Scientist: The target is a type II toxin-antitoxin system toxin of the PemK/MazF family, from Cyanophyceae. The site we're considering mixes acidic and basic side chains with a glycine-rich loop that offers little except backbone. How does an antibody hold on to that?

Colleague: It needs charge partners for the charged residues, polar groups for the exposed backbone, and flat or greasy side chains where the surface is bare. The difficulty is getting all three at once. Everything here, structures and outcomes alike, is computed rather than measured: the binding predictions come from a model's interface score, and no experiment stands behind them.

Scientist: Then here are the sequences, with residues counted straight along each chain.
Target: MSDFPQQGTIYLAKALKQAGDTKKRPVLIVSVDIRNRYASTVLVVPFSSDIVASAGNPCRILVPAGTGGLEKDSVTMGDLITTVQKSYLERGPYGSIDSQLLQQVLQGVQIAMGIYE
Starting design, VH and VL: VH: DVQLQESGPSLVKPSQTLSLTCSVTGDSVTAYSFSWIRKFPGNRLEYMGYVSQSGITEYNPSLKSRISITRDTSKNQYYLDLNSVTTEDTATYYCANLFKGYWGQGTLVTVSA VL: DIVLTQSPATLSVTPGNSVSLSCRASQSVFYKLHWYQQKSHESPRLLIKAADELASGIPSRFSGSGSGTDFTLSINSVETEDFGMYFCQQFGNPPFTFGGGTKLEIK

A model of the two together, with the target as the first chain:
């Protein structure tokens, strides 16, 4: 097990205090490992199992059931990238994705920022 | 409580297609990913494939050219078709949710001339 | 494919004694491993969910531990009803796979 959340790994995250949501949700660690090691927070991309709602959104990448340990087909939502305290991550990692899929997710985040290369 | 029940023929001739039905009760067939598994004589278990909540299929590469998993959401059922069977396909067939660990009771299918 | 290797293949035990069964994965499945009991002519019975969570209705003498590649099912004070086959199943990466099983039998 790693001392810090590594890029490309999936964790279950506790709901943010402000959100009122007590449900644990999978998040993909997308920040670089130098930041993941030393900062108190990480950048994450959340998942949604509502595939239909995300149809045609280039910021959102399909992750089939079983991949990364996910029980349902899900999409990464690069357009909803956010910061999470490392203390909100449950025991981990919950799973991981390969470098090819990670690159697609990061491209989805770039698209959300208007970067089309 | 989700319950799974297999049904279909108990005897199939070589070269034919084995077709089985799994009836799902207690929740929608679209709520989870559901799998087919078989247990050979001698107790070896083999995962065959699944259909996801959104209808995407995943098949064991060992069966990929012969297997089809489909579903009918109006009947709350999902199906296995295994083409070109041989006597080596004789097994007890199970439907299951391998993420949650729920299994049907199983149905023995014998492939014999 | 992720290979699950169970050991020992057969385990003989006197009722009242404790045993441990091993499942080793060829690559990490994180916590995505179930343990089942299967008696003759029955469907698999889920014992331990996701490495270490006791399934509903399962006696507390059963416990699971481990993560990654090495997993253990423990039975404290084996009872006569516990004899039968035990197998592990990974759901960390398709195709999902099963161990070859451990037969628990009376000594």

Scientist: Take Q53S first, in CDR-H2 of VH. What happens?

Colleague: The mutant is inferior by the score, so the starting design remains the working design. VH Gln53 lies against target Lys72 and Asp73, and its side chain hydrogen-bonds to the backbone of Asp73. Ser53 only grazes Asp73. Serine is probably too short to replace those contacts.

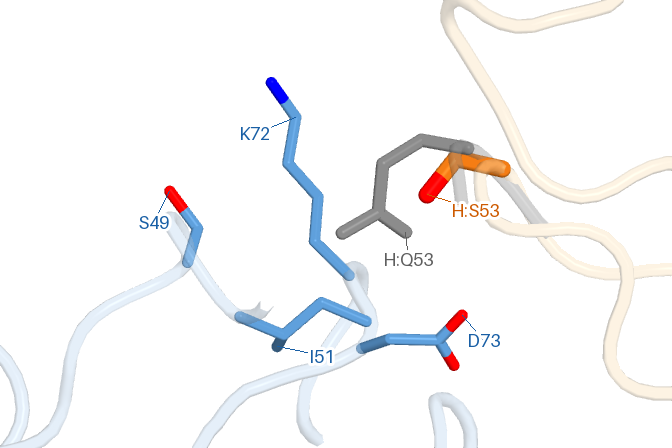
Close-up of VH Q53S near target Lys72 and Asp73, with the old side chain in gray, the new one in orange and the target in blue. Only one of the repeated predictions is pictured each time, with dashes for its possible hydrogen bonds; the description keeps to bonds found in a majority of the models.

Scientist: What about F99R/K100N, two neighbours in CDR-H3 of VH?

Colleague: Predicted binding is greatly reduced, and neither change is kept. In the working design, Phe99 covers target Gly66 and Glu71, while Lys100 forms a salt bridge with Glu71. The mutant's modelled pose is too uncertain to read contacts from, so the cause stays open, as does each change's share of it.

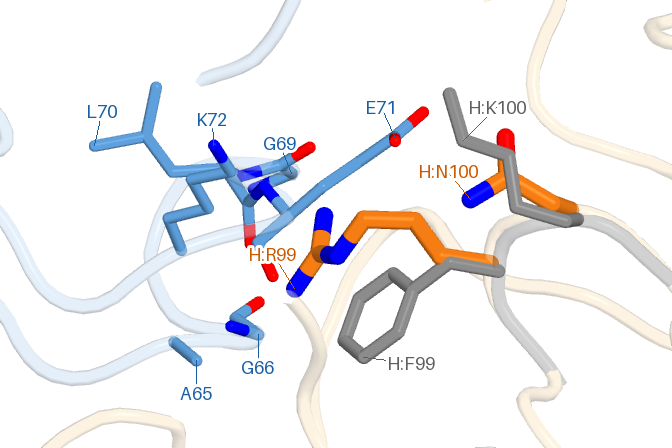
Close-up of VH F99R/K100N laid onto the earlier design's pose, near target Gly66 and Glu71.

Scientist: And A31L/F99Y, pairing CDR-H1 with CDR-H3 in VH?

Colleague: This one is computed to be unfavorable, and the working design stands. The contacts don't explain it. Residue 31 hardly reaches target Lys72 as either alanine or leucine. Tyr99 gives up Gly66 but touches Leu70 and Glu71, and hydrogen-bonds to the backbone of Leu70. VH Asn97 even gains a hydrogen bond to Glu71. More listed contacts don't guarantee a better score.

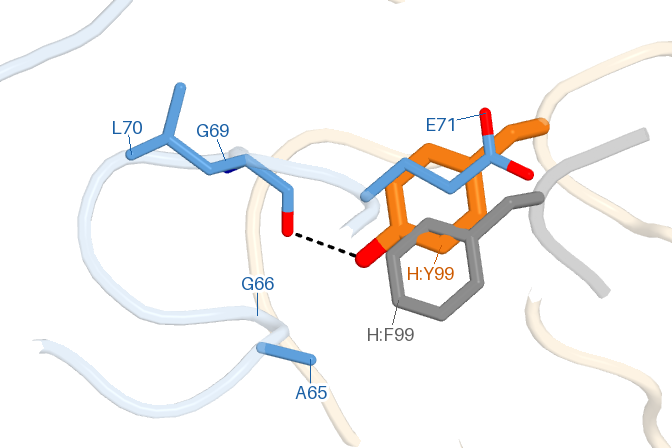
Close-up of VH F99Y near target Gly66, Leu70 and Glu71.

Scientist: Now E58R, alone, in CDR-H2 of VH.

Colleague: Predicted binding is improved, and Arg58 joins the working design. Glu58 has no steady contact with the target. Arg58 lies along target Pro64 and hydrogen-bonds to Thr67. A long side chain that can both pack and hydrogen-bond seems to suit this edge of the loop.

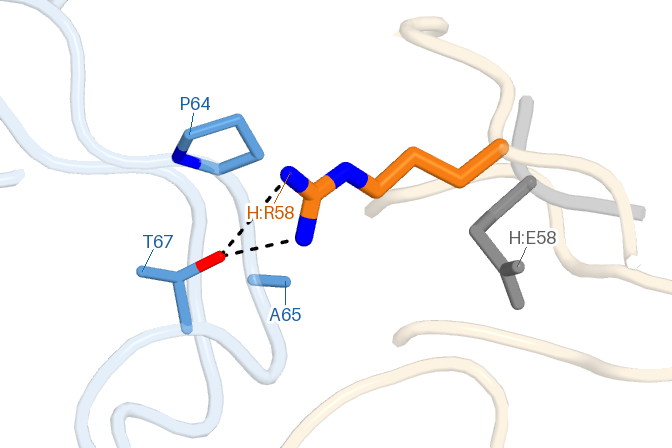
Close-up of VH E58R near target Pro64, Ala65 and Thr67.

Scientist: Would tyrosine do as well there? The mutant is R58Y/F99L, both in VH.

Colleague: By the score it is far inferior, so Arg58 and Phe99 stay. Tyr58 finds no steady contact, losing both Pro64 and Thr67. Leu99 keeps target Glu71 but loses Ala65 and Gly66, perhaps because it is smaller than phenylalanine and not aromatic. The two changes can't be separated here.

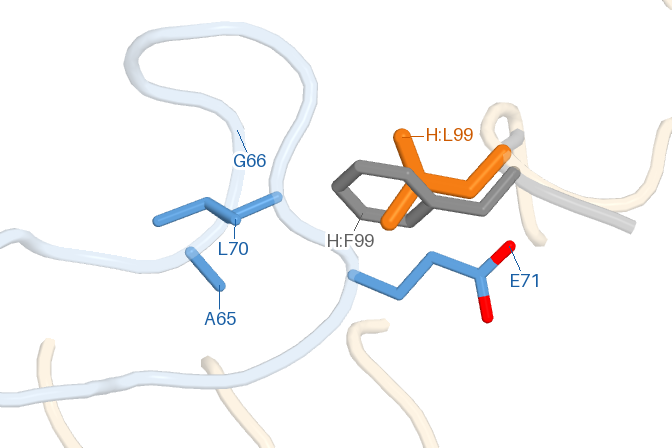
Close-up of VH F99L near target Ala65, Gly66 and Glu71.

Scientist: Let's turn to VL: F30P/F91L, in CDR-L1 and CDR-L3.

Colleague: Predicted binding is essentially unchanged, and the mutant isn't carried forward. Phe30 touches target Met1, Pro93, Gly95 and Ser96; Pro30 keeps only Pro93 and adds Tyr94. Residue 91 stays at the fringe of Gly66 and Gly69 either way. Elsewhere, VH Lys100 loses its salt bridge with Glu71, while VH Arg58 and VL Lys32 gain hydrogen bonds to target backbone. These gains and losses may roughly cancel.

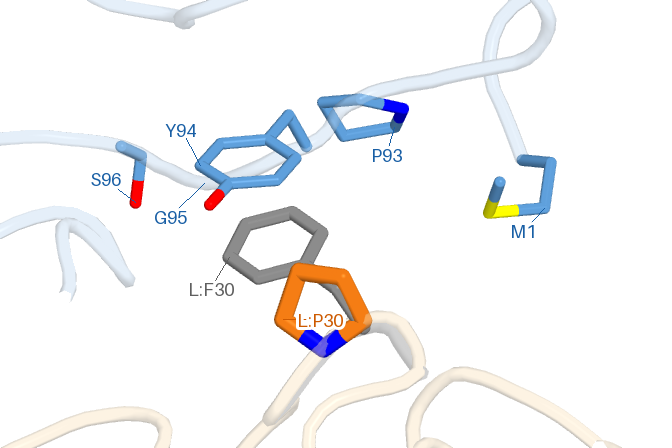
Close-up of VL F30P near target Met1, Pro93, Tyr94, Gly95 and Ser96.

Scientist: And F91L with a change in the other chain: VH A31S/VL F91L?

Colleague: The mutant is superior by the score and becomes the working design. Neither changed residue does much directly: VH residue 31 still hardly meets target Lys72, and VL residue 91 stays marginal. The differences lie elsewhere. VH Arg58 now also hydrogen-bonds to the backbone of Ala65, VL Lys32 does so to that of Gly69, and VL Tyr31 reaches Gly92. Against that, VH Lys100 loses its salt bridge with Glu71, and VH Phe99 keeps only Glu71. The contacts don't settle which change helps.

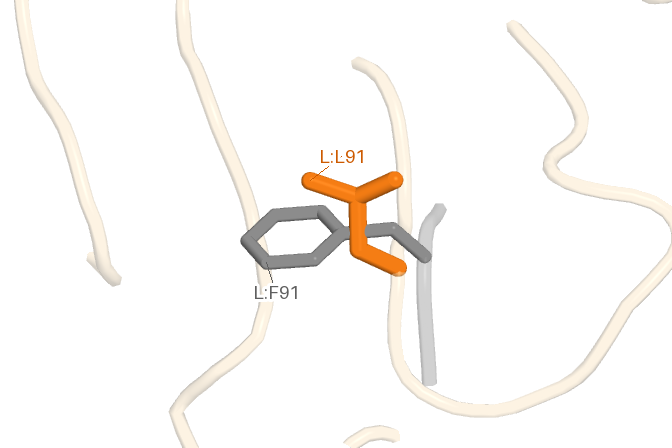
Close-up of VL F91L, with no target residue close enough to be drawn.

Scientist: With Phe99 now touching less, does VH F99L/VL K49S matter? Position 49 is in the VL framework.

Colleague: It does: predicted binding is reduced, and both original residues stay. Leu99 still packs against target Glu71, as Phe99 does. Lys49 sits only at the margin of Glu71, and Ser49 makes no steady contact. Losing a positive charge near an acidic residue may contribute, but the pair isn't resolved.

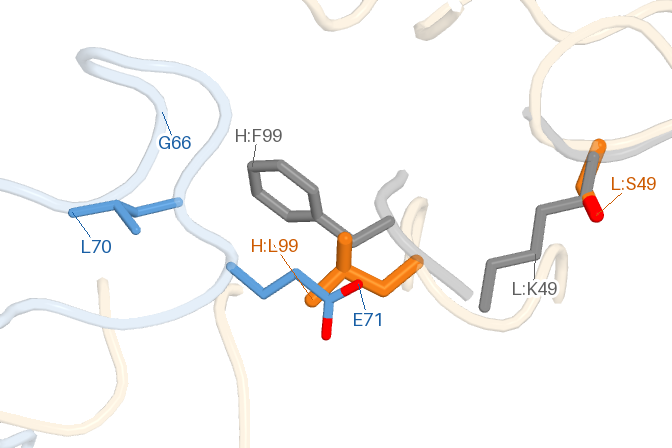
Close-up of VH F99L and VL K49S near target Gly66, Leu70 and Glu71.

Scientist: Next, VH S33V/VL P94A, in CDR-H1 and CDR-L3.

Colleague: This pair is computed to be favorable, and both changes enter the working design. VH residue 33 remains peripheral, near target Ala65 and Glu71, with Val33 also skirting Lys72. In VL, Pro94 packs on Gly66; Ala94 still does, and adds a backbone-to-backbone hydrogen bond with it. Alanine's backbone is freer to hydrogen-bond than proline's, which may help. VL Lys32 also gains a salt bridge with Glu71, and VL Gly92 pairs with Gly69 through backbone. Credit belongs to the pair.

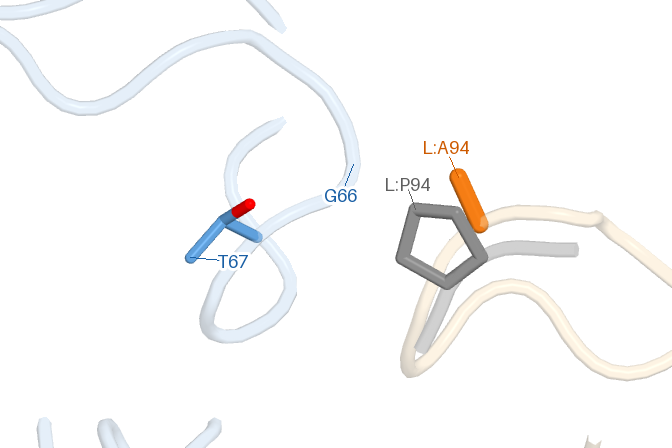
Close-up of VL P94A near target Gly66 and Thr67.

Scientist: Asp73 is acidic, so could arginine serve at VH position 54? The mutant is S54R/R58N, both in CDR-H2.

Colleague: Predicted binding is greatly reduced, and the working design stays put. Ser54 hydrogen-bonds to target Asp73; Arg54 instead packs on Ile51 and Asp73, with no salt bridge modelled. Asn58 loses every steady contact of Arg58, probably being too short. VH Ile56 also leaves Asp73, and VL Ala94 leaves Gly66. Either change could be responsible.

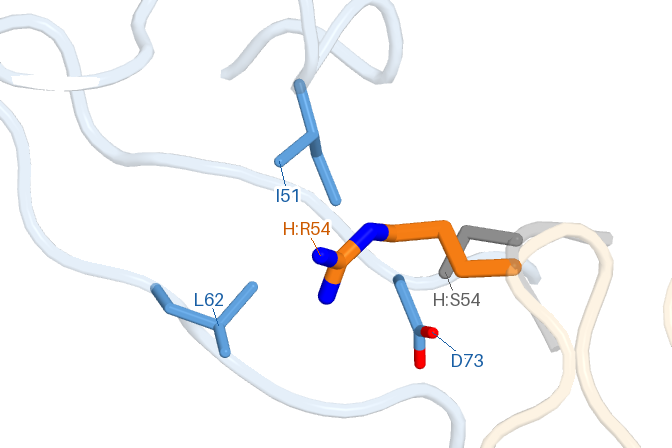
Close-up of VH S54R near target Ile51, Leu62 and Asp73.

Scientist: Y50W, by itself, also in CDR-H2 of VH?

Colleague: It's inferior by the score, so Tyr50 stays. Tyr50 packs on target Ala65 and hydrogen-bonds to its backbone. Trp50 packs on Ala65 and Gly66 but loses that hydrogen bond, plausibly because tyrosine's hydroxyl is gone. Nearby, VH Arg58 comes off Pro64, and VL Ala94 loses its contacts with Gly66.

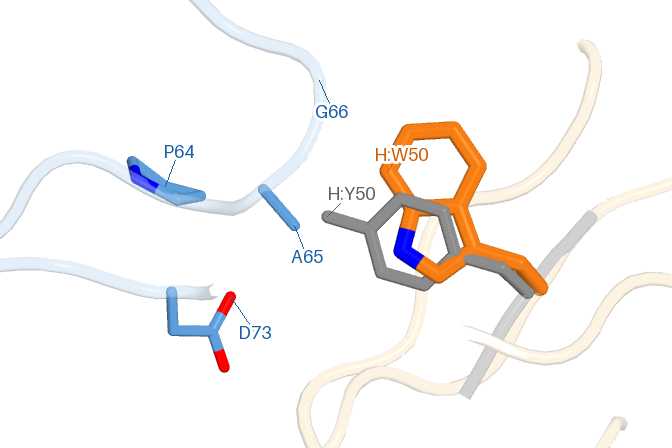
Close-up of VH Y50W near target Pro64, Ala65, Gly66 and Asp73.

Scientist: Could an acid in CDR-H1 catch Lys72? That's S31L/Y32D in VH.

Colleague: Predicted binding is about the same, and the mutant isn't adopted. Asp32 does form a salt bridge with target Lys72, where Tyr32 has no steady contact. Residue 31 hydrogen-bonds to Lys72 through its own backbone, as serine or leucine alike. The contacts don't show why the added charge pair brings no gain.

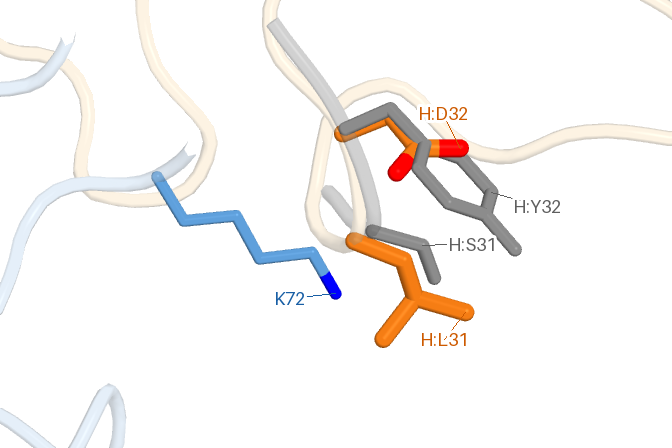
Close-up of VH S31L/Y32D near target Lys72.

Scientist: And Y31F/K32W, in CDR-L1 of VL?

Colleague: Computed to be unfavorable, so both residues stay. Lys32 makes a salt bridge with target Glu71 and hydrogen bonds to Tyr94 and the backbone of Gly69. Trp32 packs on Gly68, Gly69 and Tyr94 and hydrogen-bonds to the backbone of Tyr94, but, being neutral, it can't pair with Glu71. Phe31 keeps Arg91 and gains Tyr94, yet gives up Met1 and Gly92. Several VH contacts with Asp73 shift too, so the loss can't be pinned on one change.

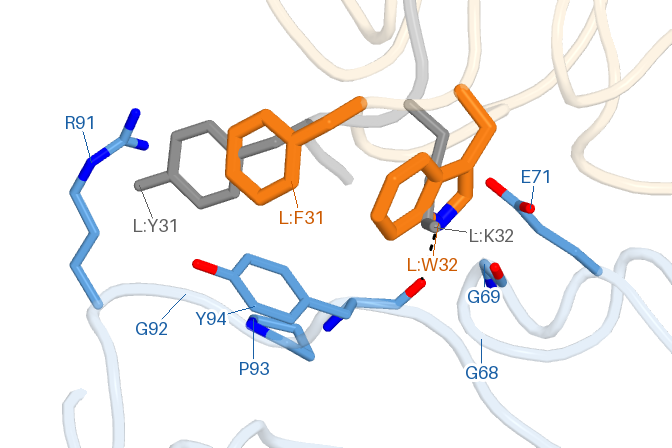
Close-up of VL Y31F/K32W near target Gly69, Glu71, Arg91 and Tyr94.

Scientist: What if both chains lose a polar side chain: VH R58G/VL D52T? Position 52 is in CDR-L2.

Colleague: The mutant is far inferior by the score, and neither change is kept. Gly58 has no side chain to reach target Pro64, Thr67 or the backbone of Ala65. Thr52 is uncharged, so Asp52's salt bridge with target Arg91 disappears. VH Tyr50 and VL Ala94 also lose packing on Ala65 and Gly66. The damage may come from either side or both.

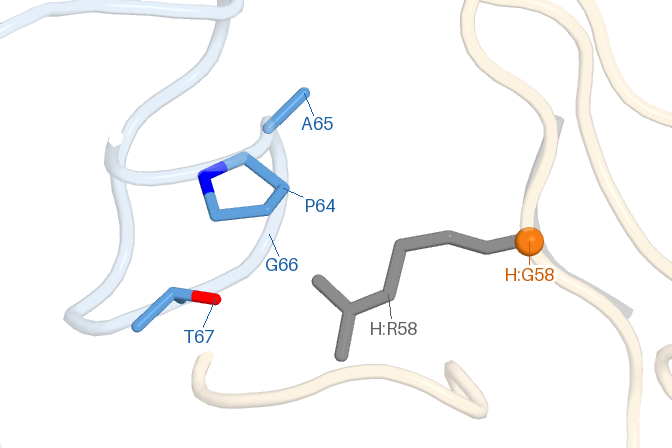
Close-up of VH R58G near target Pro64, Ala65, Gly66 and Thr67.

Scientist: And arginine at 54 again, with a different partner: VH S54R/VL F30I?

Colleague: Predicted binding again drops sharply, and the working design is unchanged. Arg54 packs on target Ile51 and loses the hydrogen bond to Asp73, while VH Ile56 comes away from Asp73. Ile30 keeps Pro93 and Gly95 but loses Met1 and Ser96, perhaps because it is smaller than phenylalanine and lacks its flat ring. The shares remain unknown.

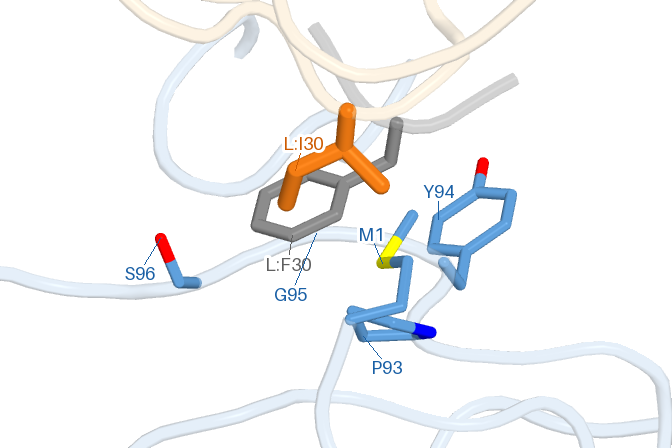
Close-up of VL F30I near target Met1, Pro93, Gly95 and Ser96.

Scientist: So which design comes out on top?

Colleague: The one carrying A31S, S33V and E58R in VH with F91L and P94A in VL. Its predicted binding is far better than the starting design's, and its modelled interface is confident.
Final design, VH and VL: VH: DVQLQESGPSLVKPSQTLSLTCSVTGDSVTSYVFSWIRKFPGNRLEYMGYVSQSGITRYNPSLKSRISITRDTSKNQYYLDLNSVTTEDTATYYCANLFKGYWGQGTLVTVSA VL: DIVLTQSPATLSVTPGNSVSLSCRASQSVFYKLHWYQQKSHESPRLLIKAADELASGIPSRFSGSGSGTDFTLSINSVETEDFGMYFCQQLGNAPFTFGGGTKLEIK

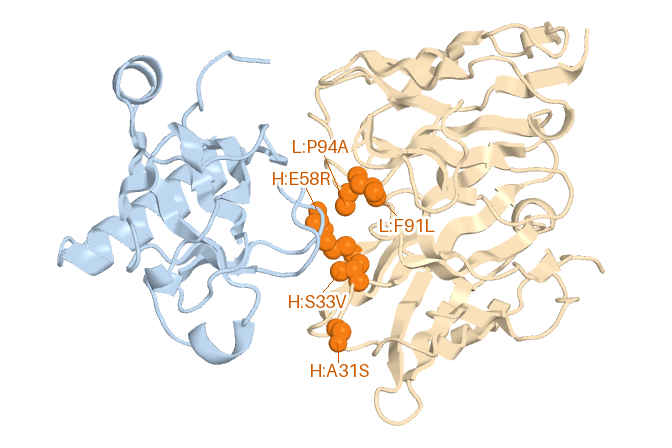
The whole final complex, with the target in pale blue, the binder in pale orange and the side chains that differ from the start as orange spheres.

Scientist: What, then, does this target want from a binder?

Colleague: On the VH side, the predictions favor arginine at 58, long enough to cover Pro64 and polar enough to hydrogen-bond around Ala65 and Thr67. Its arrival is favorable on its own; tyrosine, asparagine and glycine there all come with large losses, though always beside another change. Tyrosine at 50 and glutamine at 53 are each supported by a single change: one needs an aromatic ring with a hydroxyl, the other a longer polar side chain. At 54, small, polar serine suits Asp73, and arginine accompanies a large loss both times. Phenylalanine at 99 outlasts arginine, tyrosine and leucine, though never in isolation.

Scientist: And on the VL side?

Colleague: Keep Lys32 for Glu71 and Asp52 for Arg91, with Tyr31 beside them; the evidence for all three comes from paired changes. Alanine at 94 is favored together with VH valine 33, and keeps contact with Gly66. Phe30 makes broad contact, but its importance is unsettled, since proline there, alongside F91L, costs nothing overall.

Scientist: What should be avoided?

Colleague: Shortening or neutralizing side chains that already hold a polar or charged partner, and trading a hydrogen bond for bulk. Nor should an extra contact be taken as a gain: the added salt bridge to Lys72 leaves predicted binding where it was.